# Fitting a nanobody to a LytTR-type domain

The surface covered by this nanobody consisted of strands near the target's N-terminus, the loop joining them, and a neighbouring hydrophobic patch formed partly by a helix. The target was an HTH LytTR-type domain-containing protein from Draconibacterium, possibly just one domain of it.

Target sequence: MQRIIITTARYSELVNTQTIVYCKAEGSYTRLVLENNKQILISRNLSWLENFIESSLFIRPHRSFLVNLGYINRVFVNEGKIGLTKGVDIPVSRYKSKQVLEALHKFCLE

Starting nanobody: QVQLVESGGGSVQAGGSLRLSCAASGSVSSFALMGWFRQAPGKEREGVAALLVGNGNTYYADSVKGRFTVSLDNAKNTVYLQMNSLKPEDTALYYCAALRKTDDVIIVNLDYFYWGQGTQVTVSA

Folding the sequences together gives this model.
Amino acid sequence: MQRIIITTARYSELVNTQTIVYCKAEGSYTRLVLENNKQILISRNLSWLENFIESSLFIRPHRSFLVNLGYINRVFVNEGKIGLTKGVDIPVSRYKSKQVLEALHKFCLE
Amino acid sequence: QVQLVESGGGSVQAGGSLRLSCAASGSVSSFALMGWFRQAPGKEREGVAALLVGNGNTYYADSVKGRFTVSLDNAKNTVYLQMNSLKPEDTALYYCAALRKTDDVIIVNLDYFYWGQGTQVTVSA
Repeated sequence: MQRIIITTARYSELVNTQTIVYCKAEGSYTRLVLENNKQILISRNLSWLENFIESSLFIRPHRSFLVNLGYINRVFVNEGKIGLTKGVDIPVSRYKSKQVLEALHKFCLE
Repeated sequence: QVQLVESGGGSVQAGGSLRLSCAASGSVSSFALMGWFRQAPGKEREGVAALLVGNGNTYYADSVKGRFTVSLDNAKNTVYLQMNSLKPEDTALYYCAALRKTDDVIIVNLDYFYWGQGTQVTVSA
């Protein structure tokens, strides 16, 4: 169970990474969306965050999204997207479809 | 460079109270997280209470919730642990610990904490 401290200009939070539903790139910033509907904006890009978390719990299905495997409840193969338990749809790059499915199968067997 | 010095340990009967202090050699604003760990003989070191320096939020182990309170005095660069309703199972060496604020996002990893030398708390039945 990995915990991180996020200290921004407006706020400080101790976050268990398992509670992050997904992260969205917003320019040079990244928005973290938590399971309690709280959102945190950090002044780091998505690629930095992806490497920083160092977790097999997360996948990068699209250049703008990092997603927690535990919150994926549907895969829309023909539409190139995945549905999360919070009702959010995330696009999947056509080059990432195989990796997404492989990661989901591995996560479900473990 | 960073030094944490605990004090306030001692012996007390069950049901009693003690207050531990941890004085930091520098400004506590340089830390992201400060808190207390304990280690009983033959057991692994465990987290007891922690305080997020930036907003004052506190976190407690289930075994101490409602009995222990962690607090911070910024002016004295000191973190406290108020321990009430003490039980024999609270007997341990108590360590002050602090994690530096090195970035906007910080991994909480015990390898990166600064540690005090510990202060003994003994609770007799």

All structures and binding outcomes here were predicted, not measured. Numbering runs sequentially along each chain and follows no antibody scheme.

At the start, the binder's CDR3 loop paired backbone to backbone with target R3, I5 and T7. CDR1 rested on target I5, and CDR2 reached across to target S12, E13 and L14. Each variant was built on the best design so far, the incumbent, and compared with it.

## 1. Positions 55 and 106

The binder received N to Y at position 55 and I to Q at position 106. The old residues hydrogen-bonded to the backbones of target S12 and I5, respectively. The predicted interaction benefited greatly, and this variant became the incumbent.

Y55 lay against target R10, Y11 and S12 and bonded to the backbone of T8 and A9, while Q106 kept the existing backbone bond. Binder N57 and Y59 gained bonds to the target backbone. Tyrosine's reach across the loop plausibly helped, though neither replacement was tested alone.

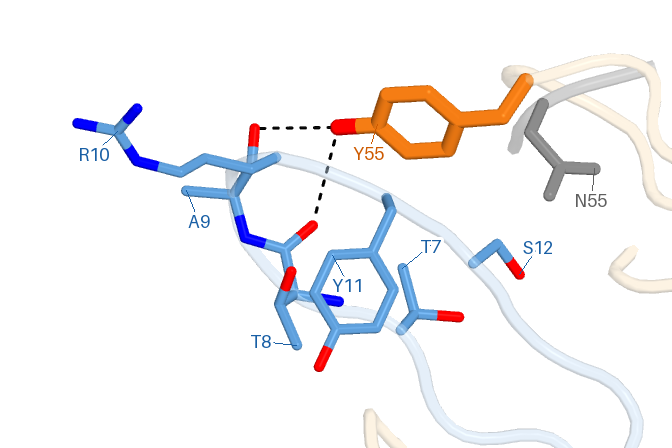
N to Y at position 55 beside target T7 to S12, with the old side chain gray, the new one orange and target residues blue. In every panel, a dashed line is a polar contact in that particular model; the discussion ignores those that don't recur across predictions.

## 2. Positions 55 and 101

This variant combined Y to N at position 55, on the target loop, with K to R at position 101, where lysine grazed target T7. By the model's reckoning, it was a weaker binder than the incumbent.

R101 settled against target T7, but N55 reached only target S12. Uncovering the loop probably outweighed any gain.

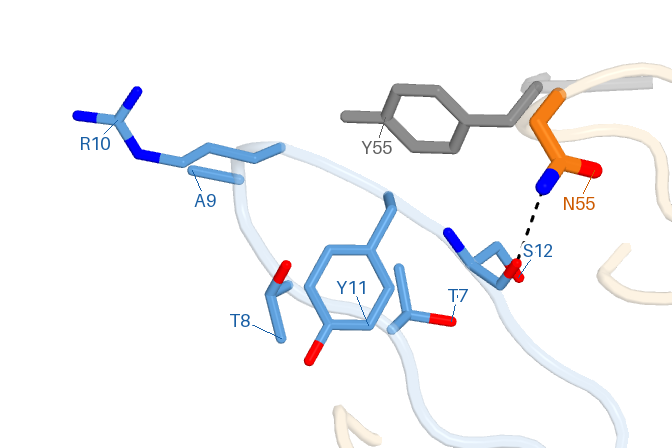
Y to N at position 55 beside target T7 to S12.

## 3. Positions 57 and 59

The replacements were N to F at position 57 and Y to P at position 59, whose old residues bonded to the backbones of target S12 and L14, respectively. Modelled with the target, the variant seemed a far weaker binder.

No reliable pose emerged. Proline may have distorted the binder's strand, or phenylalanine may have crowded the interface.

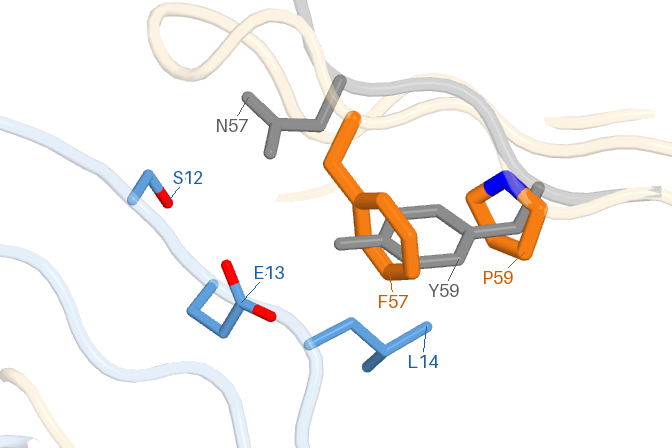
N to F at position 57 and Y to P at position 59, overlaid on the earlier pose beside target S12, E13 and L14.

## 4. Position 101

Here K to Y at position 101 replaced the lysine that brushed target T7. This appeared to leave predicted binding unaffected, so K101 stayed.

Y101 leaned on target T7, binder D104 gained a hydrogen bond to target S43, and binder N57 lost its bond to target S12. These shifts may have balanced out.

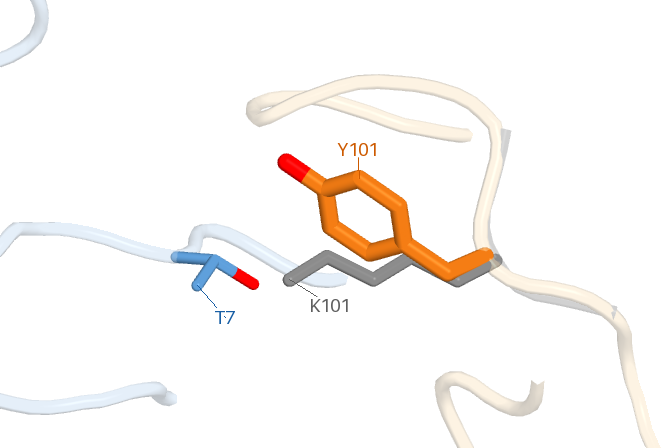
K to Y at position 101 beside target T7.

## 5. Positions 104 and 105

D to H at position 104 came with V to W at position 105. D104 had paired with the target T7 backbone and formed a salt bridge with target R44, while V105 nestled against target W48 and F52. The predicted binding was much looser than the incumbent's.

The binder could not be placed with confidence. Tryptophan may have been too large for the aromatic patch, though losing the acid could also have mattered.

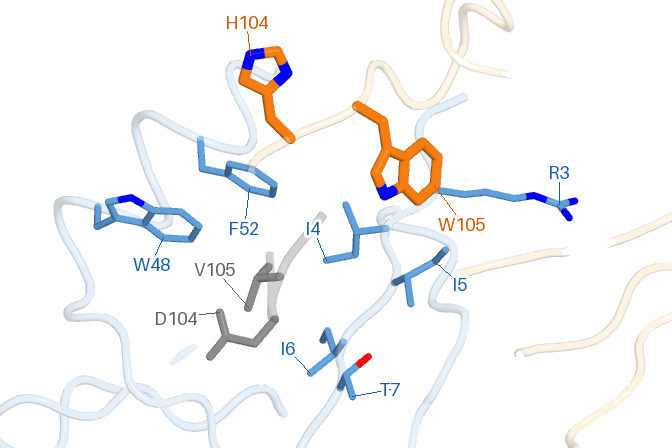
D to H at position 104 and V to W at position 105, overlaid on the earlier pose near target T7, W48 and F52.

## 6. Positions 55 and 106

Y to N at position 55 changed the residue covering the target loop, and Q to L at position 106 changed the backbone partner of target I5. When both entered the incumbent, computed binding was greatly weakened.

L106 kept the backbone bond, but N55 touched only target S12, and binder N57 and Y59 lost their bonds to the target backbone. CDR2's hold seemingly loosened, and leucine may have added its own cost.

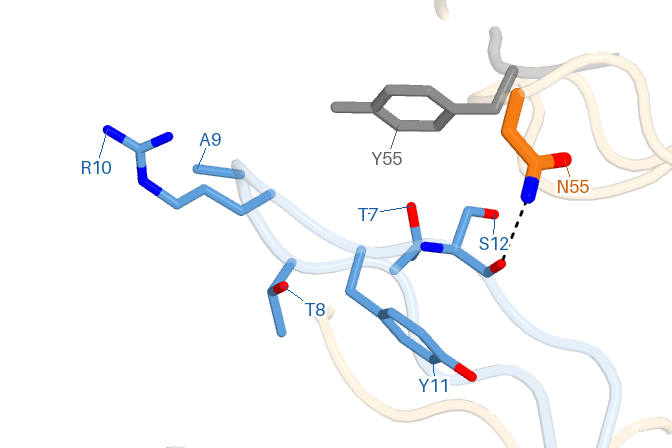
Y to N at position 55 against target T7 to S12.

## 7. Position 107

I to K at position 107 replaced a residue resting on target Q2 and F52. The modelled interaction benefited, and K107 was carried forward.

Lysine still lay against target F52 and now hydrogen-bonded to its backbone. Its long hydrocarbon stem probably preserved the packing while its amine supplied a donor that isoleucine's side chain lacks.

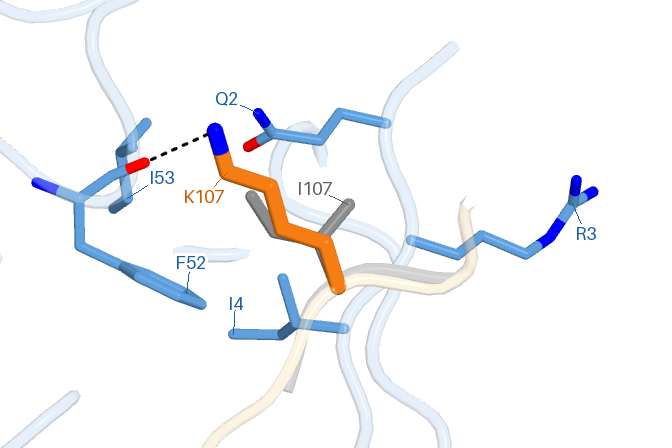
I to K at position 107 near target Q2, F52 and I53.

## 8. Position 99

L to K at position 99 altered a residue in only glancing contact with target I5. The model judged this variant a much weaker binder than the incumbent.

It gave no trustworthy pose, and so slight a contact hardly explained the loss. L99 may have supported the shape of CDR3 from a position that tolerated charge poorly.

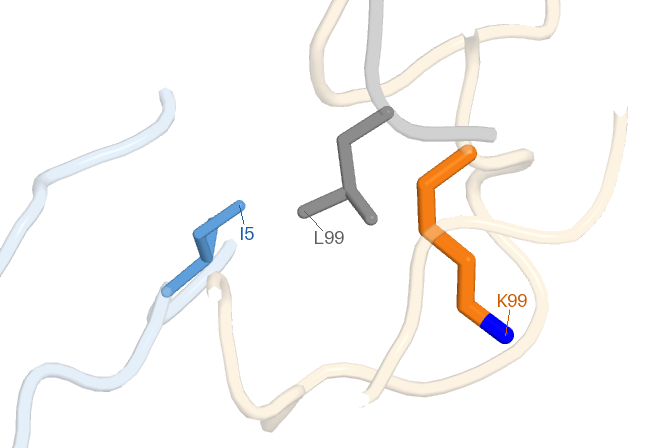
L to K at position 99 beside target I5.

## 9. Positions 54 and 110

G to A at position 54 and L to E at position 110 changed two residues with no consistent target contact. The modelled variant seemed a stronger binder and became the incumbent.

A54 just reached target T7, E110 still made no steady contact, and binder N57 gained another hydrogen bond to target S12. Alanine might have steadied CDR2, but the contacts did not reveal which replacement helped.

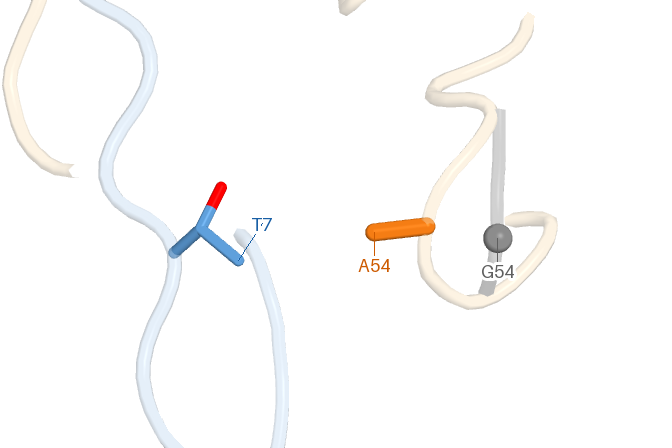
G to A at position 54 beside target T7.

## 10. Positions 55 and 107

Y to N at position 55 was paired with K to P at position 107, changing the residues on the target loop and target F52. In the model, this appeared to impair binding severely.

N55 again reached only target S12, and P107 touched target F52 without the hydrogen bond. Weakening two separate anchors probably explained the size of the drop.

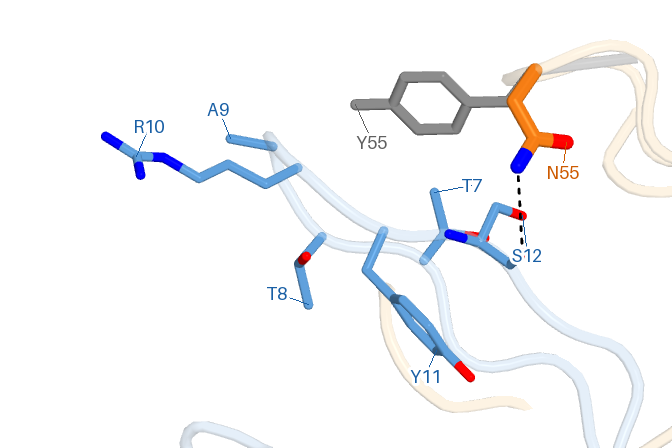
Y to N at position 55 alongside target T7 to S12.

## 11. Positions 103 and 106

This variant carried D to W at position 103 and Q to L at position 106. D103 had formed a salt bridge with target R44, and Q106 a backbone bond with target I5. Binding was expected to be far looser than the incumbent's.

The pose was uncertain. Losing the charge pair was a plausible cause, but L106 had also appeared in variant 6 and could have shared the blame.

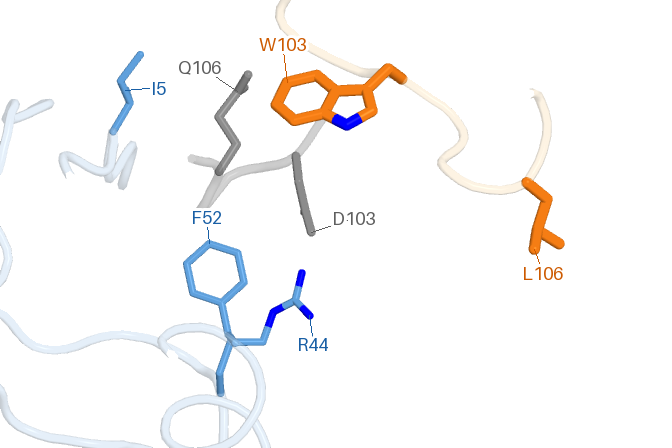
D to W at position 103 and Q to L at position 106, overlaid on the earlier pose near target I5, R44 and F52.

## 12. Positions 55 and 59

Y to W at position 55 and Y to F at position 59 exchanged the rings on the target loop and target L14. With both introduced, predicted binding was essentially unchanged, and the tyrosines stayed.

W55 covered target A9 to S12 and bonded to the T8 backbone. F59 stayed against target L14 but lost the hydrogen bond. Aromatic coverage seemed to matter more than the hydroxyl groups.

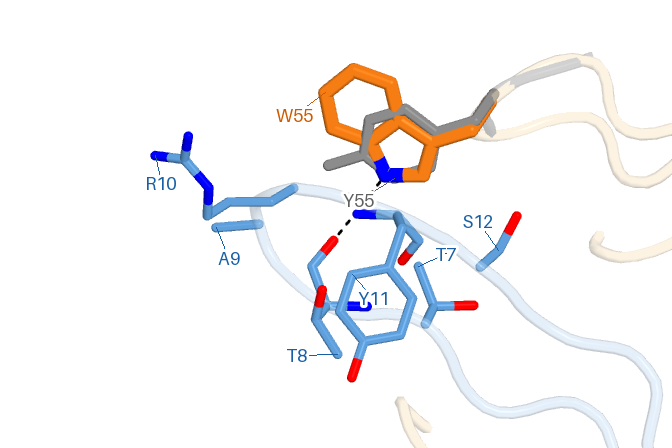
Y to W at position 55 beside target T7 to S12.

## 13. Positions 99 and 103

L to N at position 99, close to target I5, accompanied D to Y at position 103, the partner of target R44. The predicted interaction suffered badly.

No dependable pose was found. Tyrosine could not form the salt bridge, and a polar residue at 99 may again have unsettled CDR3.

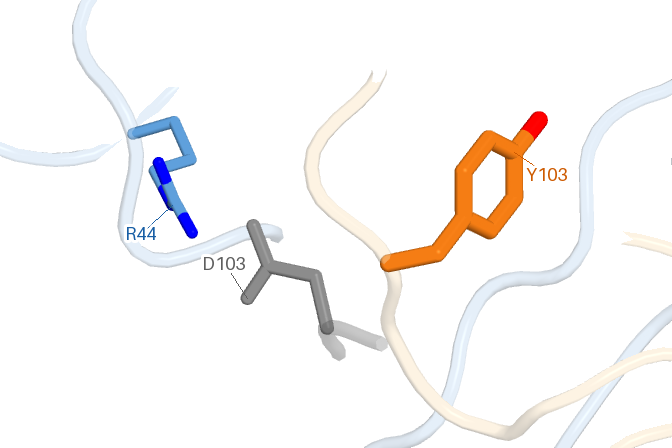
D to Y at position 103, overlaid on the earlier pose beside target R44.

## 14. Position 52

L to D at position 52 replaced a binder leucine seated on target I5, S12, E13 and L14. By the model's estimate, the variant bound more weakly than the incumbent.

D52 retained only target S12, and binder N57 lost a bond to that residue. A short, charged side chain probably made a poor neighbour for the hydrophobic target I5 and L14.

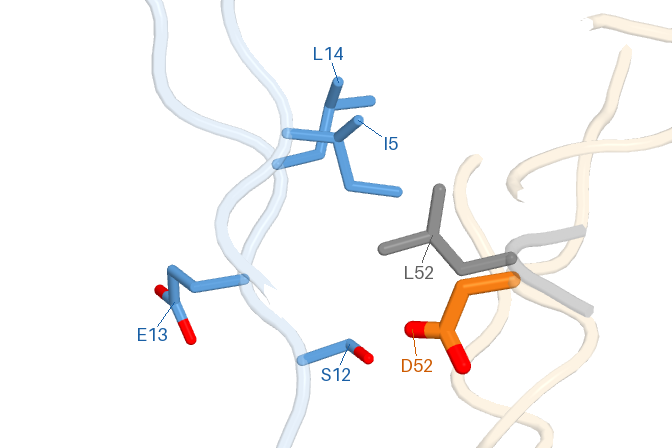
L to D at position 52 near target I5, S12, E13 and L14.

## 15. Positions 103 and 110

D to Y at position 103, opposite target R44, came with E to Y at position 110, which had no lasting target contact. Modelled in complex, the variant seemed far weaker.

Its placement was unreliable. Every variant lacking D103 had fared this way, which implicated the salt bridge, although each carried a second replacement.

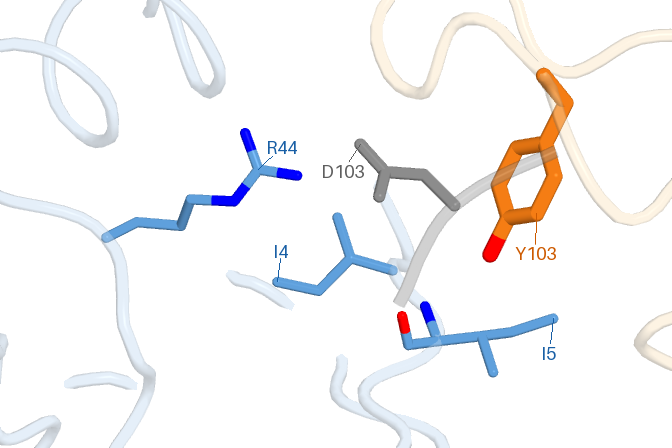
D to Y at position 103, overlaid on the earlier pose near target I4, I5 and R44.

## 16. Positions 55 and 107

Y to D at position 55 and K to P at position 107 changed the contacts with the target loop and target F52. The pair appeared to impair modelled binding greatly.

No convincing pose resulted. Aspartate probably could not span the loop, and proline lacked lysine's donor and may have strained the CDR3 strand.

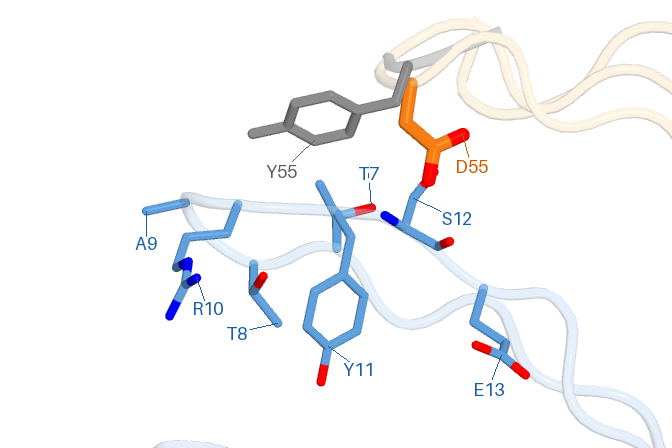
Y to D at position 55, overlaid on the earlier pose beside target T7 to E13.

## 17. Positions 104 and 107

D to L at position 104 was combined with K to I at position 107. The old residues bonded to the backbones of target T7 and F52, respectively. The variant was predicted to bind more loosely than the incumbent.

L104 kept its backbone bond and added packing against target T7, whereas I107 lost the bond to target F52. That loss fitted variant 7, though a cost from L104 could not be excluded.

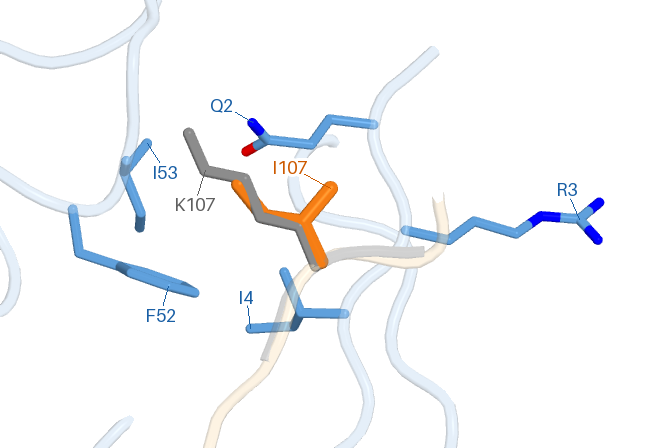
K to I at position 107 near target Q2, F52 and I53.

## 18. Positions 52 and 108

L to S at position 52 came with V to G at position 108. Binder L52 had covered target I5 and S12 to L14, while V108 lay along target R3 to I5 and bonded to the R3 backbone. With both introduced, computed binding was sharply weakened.

The model settled on no clear pose. Both replacements removed hydrophobic bulk around target I5, and glycine may also have loosened the strand pairing.

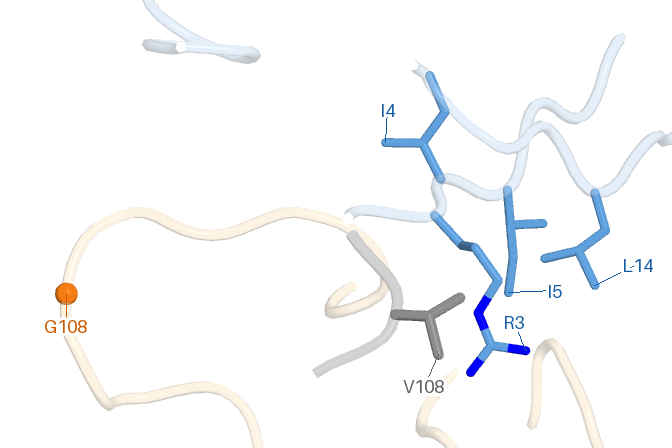
V to G at position 108, overlaid on the earlier pose near target R3, I4, I5 and L14.

## The resulting design and what the target wants

The best design was variant 9, predicted to bind far better than the start. It carried the new residues A54, Y55, Q106, K107 and E110.

Final nanobody: QVQLVESGGGSVQAGGSLRLSCAASGSVSSFALMGWFRQAPGKEREGVAALLVAYGNTYYADSVKGRFTVSLDNAKNTVYLQMNSLKPEDTALYYCAALRKTDDVQKVNEDYFYWGQGTQVTVSA

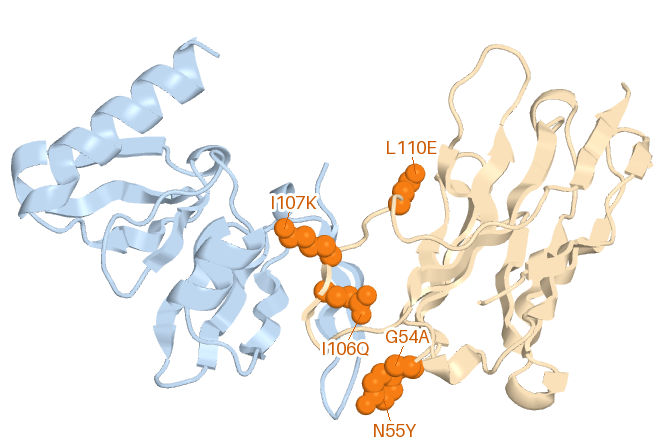
The whole final complex, with the target pale blue, the binder pale orange and side chains that differ from the start as orange spheres.

The predictions favored a CDR3 that paired with the target's strand through the backbones of binder positions 104, 106 and 108. Around that pairing, they favored an acid at 103 facing target R44, compact hydrophobic residues at 105 and 108, and lysine at 107 against target F52. In CDR2, they favored leucine at 52, a large aromatic at 55 over the target loop, a hydrogen-bonding residue at 57 and a ring at 59 against target L14.

Single replacements supported binder L52, L99 and K107, while the other preferences were inferred from paired changes. The predictions argued against replacing binder L52 or L99 with polar residues, shrinking position 55 or removing D103, and more tentatively against tryptophan at 105, leucine at 106, glycine at 108 and proline at 59 or 107.